The target is a CBS domain-containing protein from the Terrabacteria group.

Target sequence: MASTLEVMQLTDVMSTTLVAVSPETRIGEAARKMVDSDVGAAIVLAPGDELVGVITERDLMRCVSEGIEPNRPVSDRMTRHVLTASPTTELAEAMALMVDGHFRHLPVVNDEGNVIGLASMRDLMAYTSLRLRHGSLGSDDDLDPAEVIATIHRMRTGAA

Starting minibinder sequence: DDEEYIERIFRLLREFIELVQRLSSRAATEVASAKVNEVEERFERLIGRSEEEESLEALRDAAEDLLFELFRIFDDAFDELEERREEREREQ

Co-folded model of the target and the binder:
């Protein structure tokens, strides 16, 4: 009998709203792009669309706390050595990769090497919680968008 | 059905406890380890409650509370691990 984590794949839960920046993009510009697109992370692509890093809201918050100038390049603060996953990677494996690699976001890459999505541990947990609360596995069709948003908000604020 | 739901969430909780224990070991903080141990004790009590005639709704709510607490511990452990790695890099 498969667990919820074993039957769901990254393609089921990943964000397909992607923000891409270059290593030379200024930290302030990356932050603005992430706010404008309402995303928690951006991928960093070098020439030839080579994935070289991920920069997250937490990275930006650390920049502020450490007094890093917003005109510094994202390459100064981005996470390097990015592990990736395929769209068919199961949630349990994806979560293990994030734990073993010490990162909260996992770019999803197709067979051609193109980034097609981004998975986050927070979103995986929110999705799993919603599926368990509704007693249904394997389909998003019955999920109420308002409940999805409320669950994500609860997880961010810790409100019970 | 509700009994199958409880079994699924218990499996998820056990798997996530193991993931957080691995992360806590790498972050190496006594605070994170103590928090995971407390959640594990609450999980064992929840298993005991599920073997009695307790409301399935109450069991579901308690299990989901544990899941959210595990996520918070997981998130905090990542912060600690990243902070320690950055400190070592600055000292070198």
């Amino acid at each position: 009998m498969a667990s919820t984590l074993e039957v769901m794949q990254l393609t089921d839960v990943m964000s397909t709203t992607l923000v891409a920046v270059s290593p030379e993009t200024r930290i302030g510009e990356a932050a603005r792009k992430m706010v404008d697109s309402d995303v928690g992370a951006a991928i960093v692509l070098a020439p030839g669309d080579e994935l070289v890093g991920v920069i997250t809201e937490r990275d930006l918050m650390r920049c502020v706390s450490e007094g890093i100038e917003p005109n510094r390049p994202v390459s100064d603060r981005m996470t390097r050595h990015v592990l990736t996953a395929s769209p068919t990677t199961e949630l349990a494996e994806a979560m293990a990769l994030m734990v073993d690699g010490h990162f909260r976001h996992l770019p999803v890459v197709n067979d051609e090497g193109n980034v097609i999505g981004l998975a986050s541990m927070r979103d995986l947990m929110a999705y799993t919680s919603l599926r368990l609360r509704h007693g249904s596995l394997g389909s998003d069709d019955d999920l109420d968008p308002a409940e999805v948003i409320a669950t994500i908000h609860r997880m961010r604020t810790g409100a019970a | 059905d509700d009994e199958e739901y409880i079994e699924r969430i218990f499996r998820l909780l056990r798997e996530f406890i193991e993931l957080v224990q691995r992360l806590s070991s790498r972050a190496a903080t006594e605070v994170a380890s103590a928090k995971v141990n407390e959640v594990e004790e609450r999980f064992e009590r929840l298993i005991g409650r599920s073997e009695e005639e307790e409301s399935l709704e109450a069991l579901r709510d308690a299990a989901e509370d544990l899941l959210f607490e595990l996520f918070r511990i997981f998130d905090d452990a990542f912060d600690e691990l990243e902070e320690r790695r950055e400190e070592r890099e600055r000292e070198q």

All structures and effects here are computed rather than measured, and rest on predictions of how well the two proteins fit together.

The first candidate is R11W+L81F, and predicted binding to the target is diminished by it. In the starting design, which serves as the parent sequence, R11 on helix 1 has no stable partner, while L81 on helix 3 rests against the target's H102. The candidate cannot be placed reliably on the target, so its contacts cannot show which enlarged side chain is responsible. Neither mutation is kept.

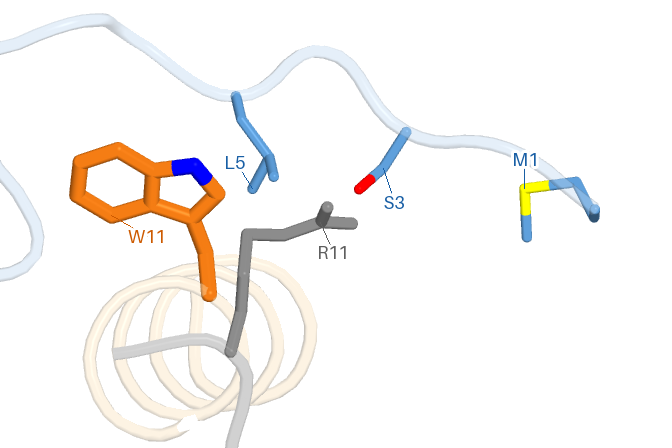
R11W beside target residues M1, S3 and L5, with the old side chain in gray, the new one in orange and the target's residues in blue. Here and below, any dashes link polar atoms that lie close in one sampled model; the discussion ignores those that don't recur across predictions.

If R8G+F78R is introduced into the binder, binding is expected to weaken. The parent's R8 makes no lasting contact, but its F78 lies against the target's H102, F103 and R104. No dependable binding geometry emerges for the candidate. Plausibly, arginine at 78 gives up aromatic packing and brings positive charge near the target's R104, while glycine may loosen helix 1. The parent sequence stays.

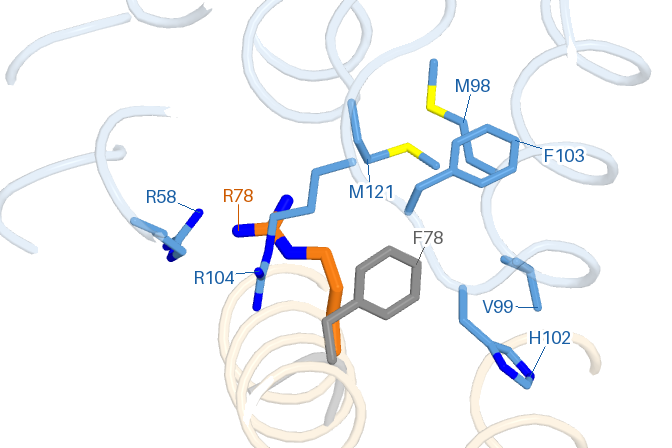
F78R, with the variant laid onto the earlier design's pose, among target residues including H102, F103 and R104.

The sequence containing R11E+L23I is predicted to bind about as tightly as the parent. Binder position 11 remains unengaged after its charge is reversed, and I23 settles against the target's V99, which L23 only grazes. The binder shifts, bringing its Y5 and L12 onto the target's L132 but drawing its L67 and F68 away from the target's M125 and S129. Gains and losses may cancel, and the pair is not carried forward.

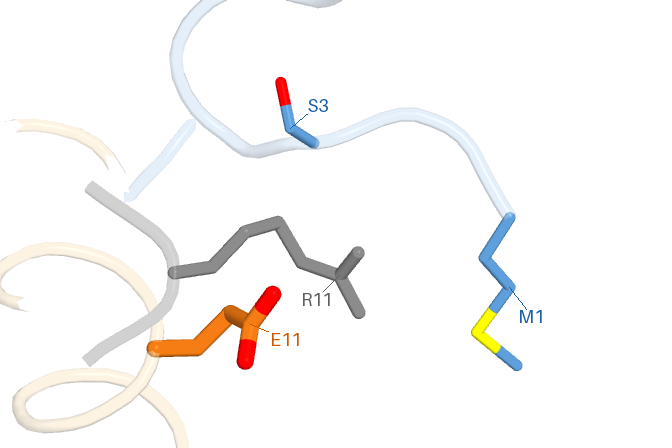
R11E near target residues M1 and S3.

The L23V+E82D candidate engages the target about as strongly as the parent does, according to the prediction. Like isoleucine, valine at binder position 23 makes fuller contact with the target's V99. The binder's E82 forms salt bridges with the target's R62 and R104, whereas the shorter D82 reaches only R104. Better hydrophobic contact may be offset by poorer charge pairing, and the parent sequence is retained.

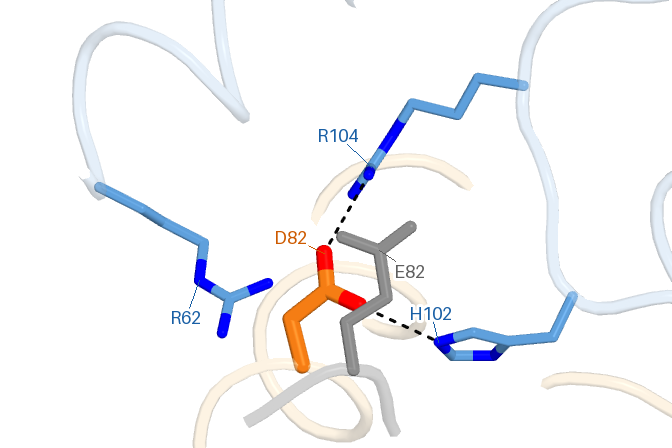
E82D with target residues R62, H102 and R104.

With L19W+F78Y in place, the binder is predicted to underperform the parent. The parent's L19 sits on a hydrophobic patch formed by the target's M95, A96 and V99, and its F78 meets the target loop from H102 to R104. The candidate has no trustworthy docked arrangement. Tryptophan may be too bulky for the patch, but its effect cannot be separated here from that of the added hydroxyl at 78. Both mutations are dropped.

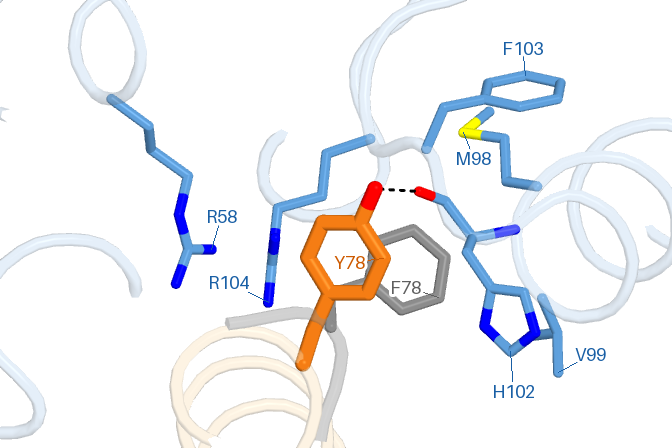
F78Y among target residues including M98, H102, F103 and R104.

For Y5K+L23F+E86M, the computed verdict is an equivalent binder. Binder position 5 exchanges a glancing contact with the target's L132 for one with G135. The new F23 covers the target's V99 and H102, while M86 lies along the target's R62 and removes a negative charge from beside its E66. These changes look chemically reasonable, yet the binder shifts and its R26 loses a hydrogen bond to the backbone of the target's D100. The parent sequence is unchanged.

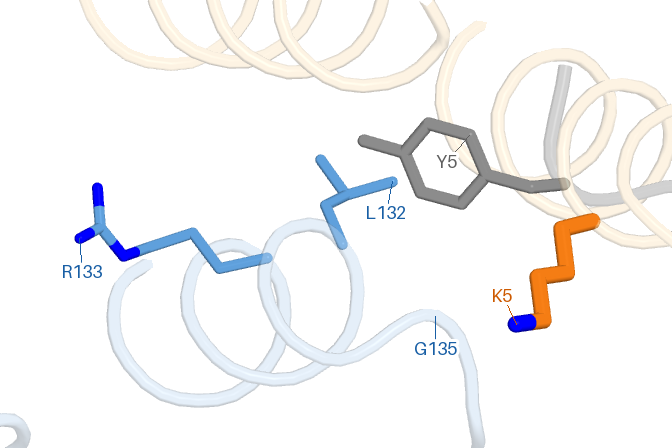
Y5K beside target residues L132, R133 and G135.

Here R11K+L67K is examined, and it lowers predicted binding. The mutation at binder position 11 preserves the charge of a residue with no steady partner. The one at 67 puts a charge where leucine meets the target's hydrophobic M125. Burying a lysine is usually costly, which makes L67K the likelier cause, although the candidate yields no reliable complex to check this against. It is set aside.

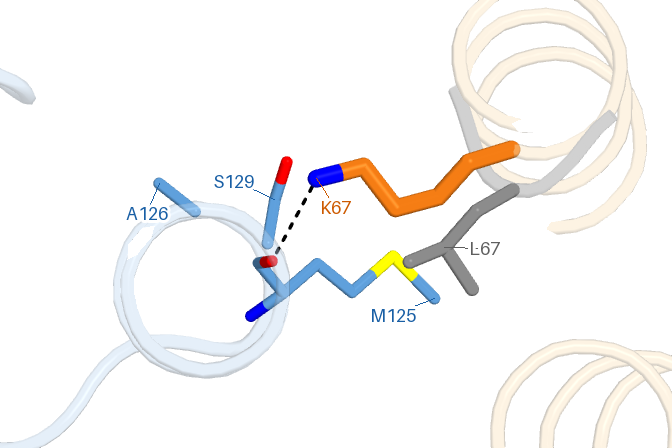
L67K with target residues M125, A126 and S129.

If the binder receives R8K+F71Y, binding is expected to improve. Its K8 just reaches the target's L137. Its Y71 keeps the phenylalanine's contacts with the target's R122, M125 and M155 but leaves M121, and a ring with a polar tip may suit this mixture of methionine and arginine. Elsewhere, the binder's Y5 gains a hydrogen bond to the backbone of the target's L132 and leans on G135. Neither mutation can be credited alone, and both enter the parent sequence.

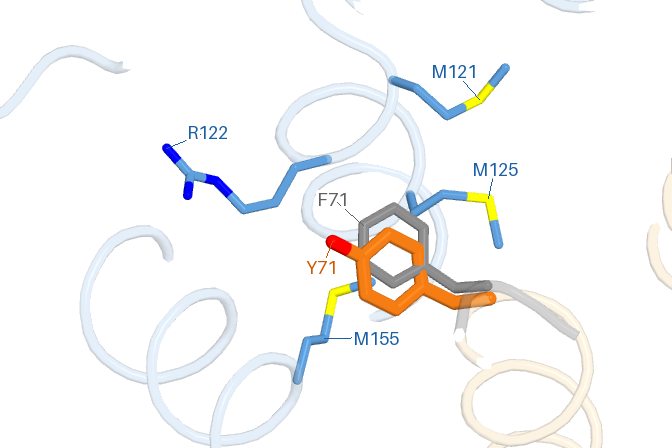
F71Y among target residues M121, R122, M125 and M155.

The sequence containing V20A+L81I is modelled as binding far more tightly than this new parent. Local contacts do not explain so large a gain: binder position 20 has no stable target contact before or after, and I81 meets the target's H102 as L81 does. Nearby, however, the binder's F74 now reaches the target's M95, and its F78 adds the target's V99 and M121. The mutations may let the helices settle so that these rings fit more closely. Both are carried forward.

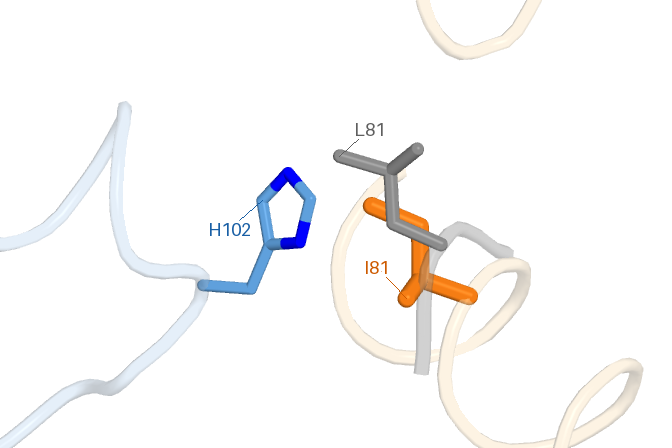
L81I beside target residue H102.

The E64K+F74Q+F78L candidate is predicted to engage the target far less strongly than the parent does. The binder's E64 hydrogen-bonds to the target's S129 and forms salt bridges with R133 and R154, whereas K64 confronts those arginines with its own positive charge. The polar Q74 only skims the target's M95, V99, M121 and M125, all of which F74 covers, and L78 loses the target's V99 and F103. Repulsion and lost hydrophobic packing probably both contribute, in unknown shares. The candidate is discarded.

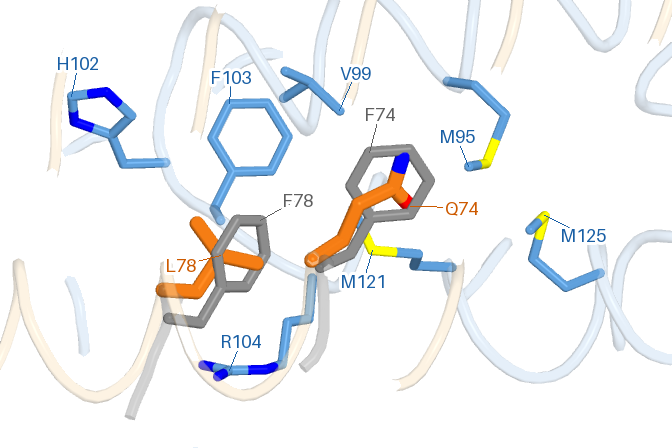
F78L and F74Q with target residues including M95, V99, F103, M121 and M125.

With E15L+D61N in place, the binder appears in the prediction to match the parent. Its L15 touches the target's A92 just as glutamate does, while the neutral N61 gives up a salt bridge with the target's R133. The binder also moves, bringing its Y5 against the target's L132 and R133 and taking its E64 off the target's S129. The salt bridge from position 61 may be dispensable, or new packing may compensate. The parent sequence stands.

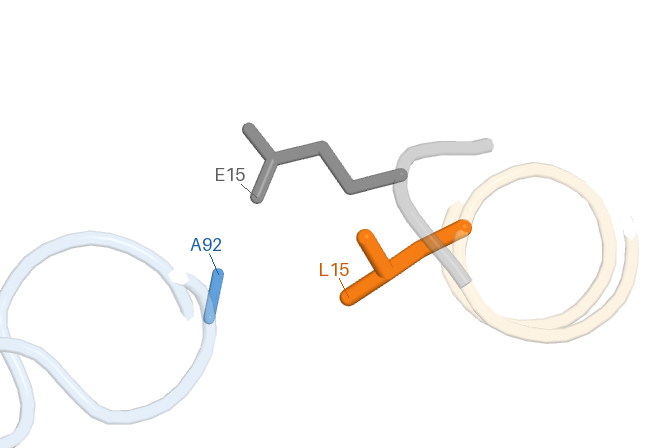
E15L beside target residue A92.

For L19F+R85K, the predicted verdict is an improved binder. Its F19 keeps leucine's contacts with the target's M95, A96 and V99 and extends to A92. Its K85 brushes the target's H102, where arginine has no steady contact, and a shift in position brings its Y5 and K8 onto the target's L132. Phenylalanine may fill the hydrophobic patch without the bulk of the tryptophan tried earlier, though neither is tested alone. This candidate becomes the parent sequence.

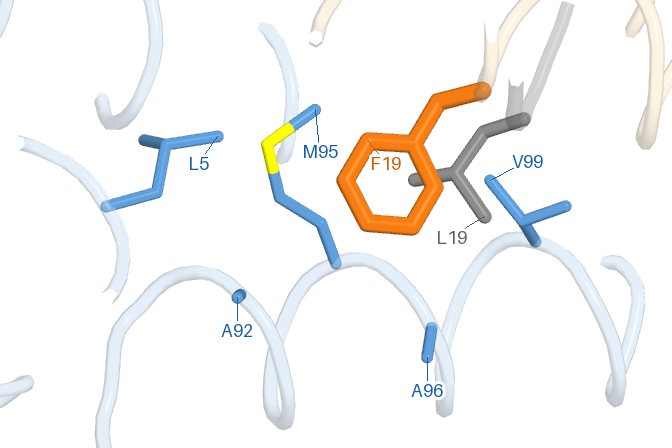
L19F among target residues L5, A92, M95, A96 and V99.

Here R26Q+R60I+L67I is examined, and computed binding is enhanced by it. Binder position 26 trades a salt bridge with the target's D100 for a hydrogen bond and packing with H102. The binder's R60 sits close to the target's similarly charged R133, while I60 removes that charge and lies against the target's L132 and R133. Its I67 rests on the target's M125 and S129, where leucine in this parent only grazes S129. Relief of repulsion and closer packing may both help, and all three mutations are adopted.

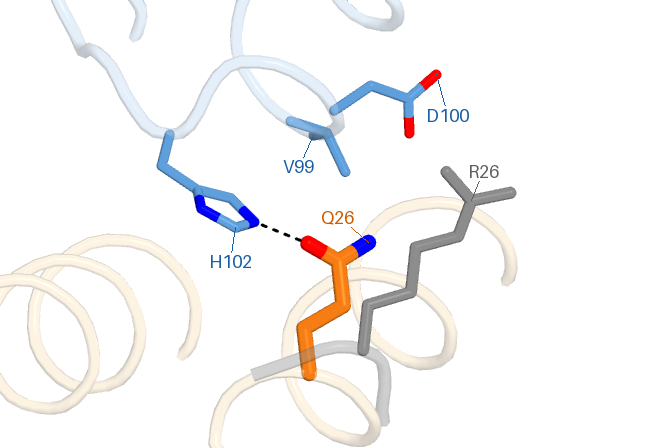
R26Q with target residues V99, D100 and H102.

If E15H+F68D is introduced, predicted binding weakens. The binder's H15 preserves glutamate's hydrogen bond to the target's S3 and its contact with L5, while removing a negative charge near the target's E6. The binder's D68 gains a salt bridge with the target's R154 but forfeits the ring's packing against R154, M155 and A160. This suggests that a charge pair is a poor substitute for nonpolar surface here, although helix 1 also loses contacts. The parent sequence is kept.

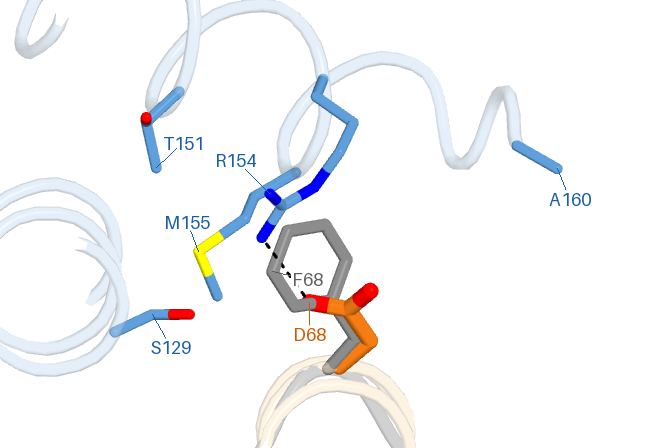
F68D among target residues S129, T151, R154, M155 and A160.

The sequence containing F16I+E86Q is expected to bind with roughly unchanged tightness. The binder's F16 spans the target's L5, M95, L124, M125 and T128, of which I16 retains only M125. Its Q86 sheds both a salt bridge with the target's R62 and an unfavorable approach to E66. The tolerance of so much lost packing is not fully explained, though the binder's Y71 and F74 both pick up the target's M121. Neither mutation is taken forward.

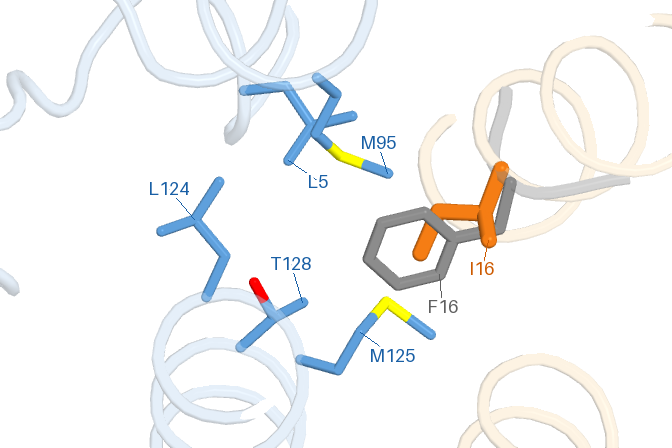
F16I with target residues L5, M95, L124, M125 and T128.

The E4F+R11L+F78Y candidate is computed to engage the target about as strongly as the parent does. Its F4 makes fuller contact with the target's M1 than glutamate does, and its L11 meets the target's S3 as arginine does in this parent. Its Y78 adds hydrogen bonds to the backbone of the target's M98 and F103 but leaves V99 and M121, perhaps an even exchange. Tyrosine is thus tolerated in this setting, which casts more suspicion on L19W in the earlier pairing. The parent sequence remains.

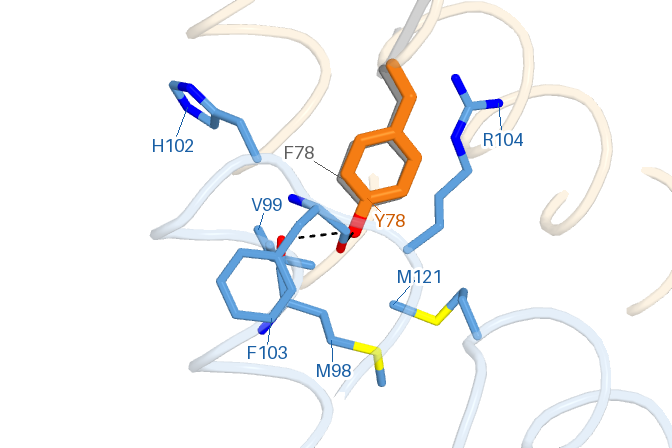
F78Y among target residues M98, V99, H102, F103, R104 and M121.

With I67M+E86N in place, the binder is predicted to be on a par with the parent. Its M67 contacts the target's T128 instead of M125 and S129, so this hydrophobic replacement finds a different resting place. Its N86 keeps only a faint contact with the target's R62, losing the salt bridge along with the like charge near E66. As with glutamine, those two effects may balance. The mutations are not retained.

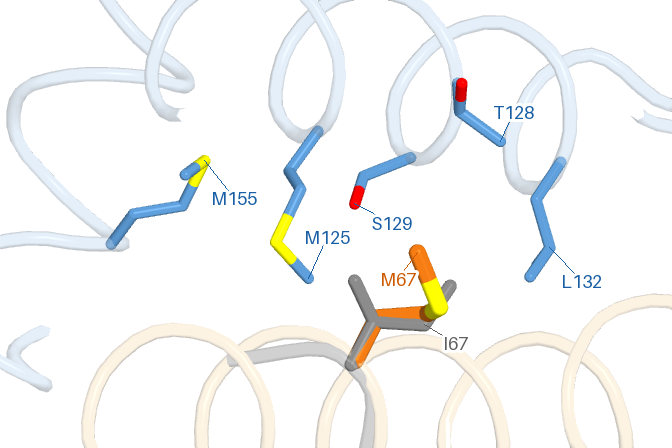
I67M with target residues M125, T128, S129, L132 and M155.

The best design overall carries R8K+L19F+V20A+R26Q+R60I+L67I+F71Y+L81I+R85K. It is predicted to bind far better than the starting design, and its interface is modelled with confidence.

Final sequence: DDEEYIEKIFRLLREFIEFAQRLSSQAATEVASAKVNEVEERFERLIGRSEEEESLEALIDAAEDLIFELYRIFDDAFDEIEERKEEREREQ

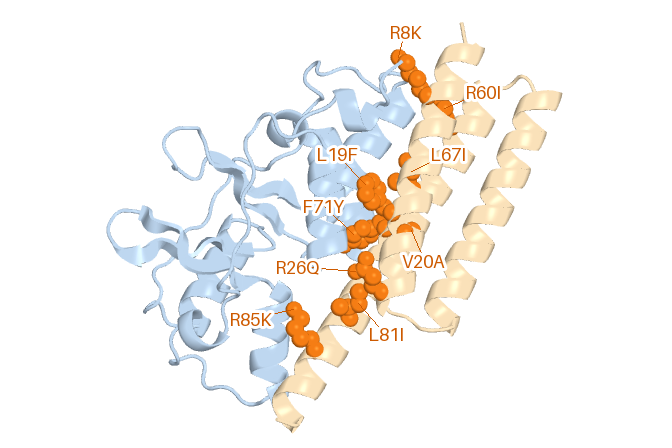
The whole final complex, with the target in pale blue, the binder in pale orange and the side chains that differ from the start as orange spheres.

The predictions favor a binder that lays hydrophobic, largely aromatic side chains from helices 1 and 3 across the target's methionine-rich surface. The binder's F19 covers the target patch from A92 to V99, its F74 meets M95 and M125, its F68 and Y71 meet M155, and its F78 fits against the loop from H102 to R104. Isoleucine suits binder positions 60, 67 and 81, and a small alanine at 20 accompanies the largest gain. Because the mutations arrive in groups, these individual preferences remain inferences.

Around that core, the predictions favor acidic binder residues facing the target's arginines: E64 toward R133 and R154, and D75, D79 and E82 toward the cluster of R58, R62 and R104. The binder's Y5 and Q26 add hydrogen bonds, while its positions 23 and 86 accept several side chains without evident gain. The changes to avoid are those that most plausibly account for weaker predicted binding: positive charge at binder positions 64, 67 or 78, small polar replacements for the rings at 68 and 74, and possibly excess bulk at 19 and 81.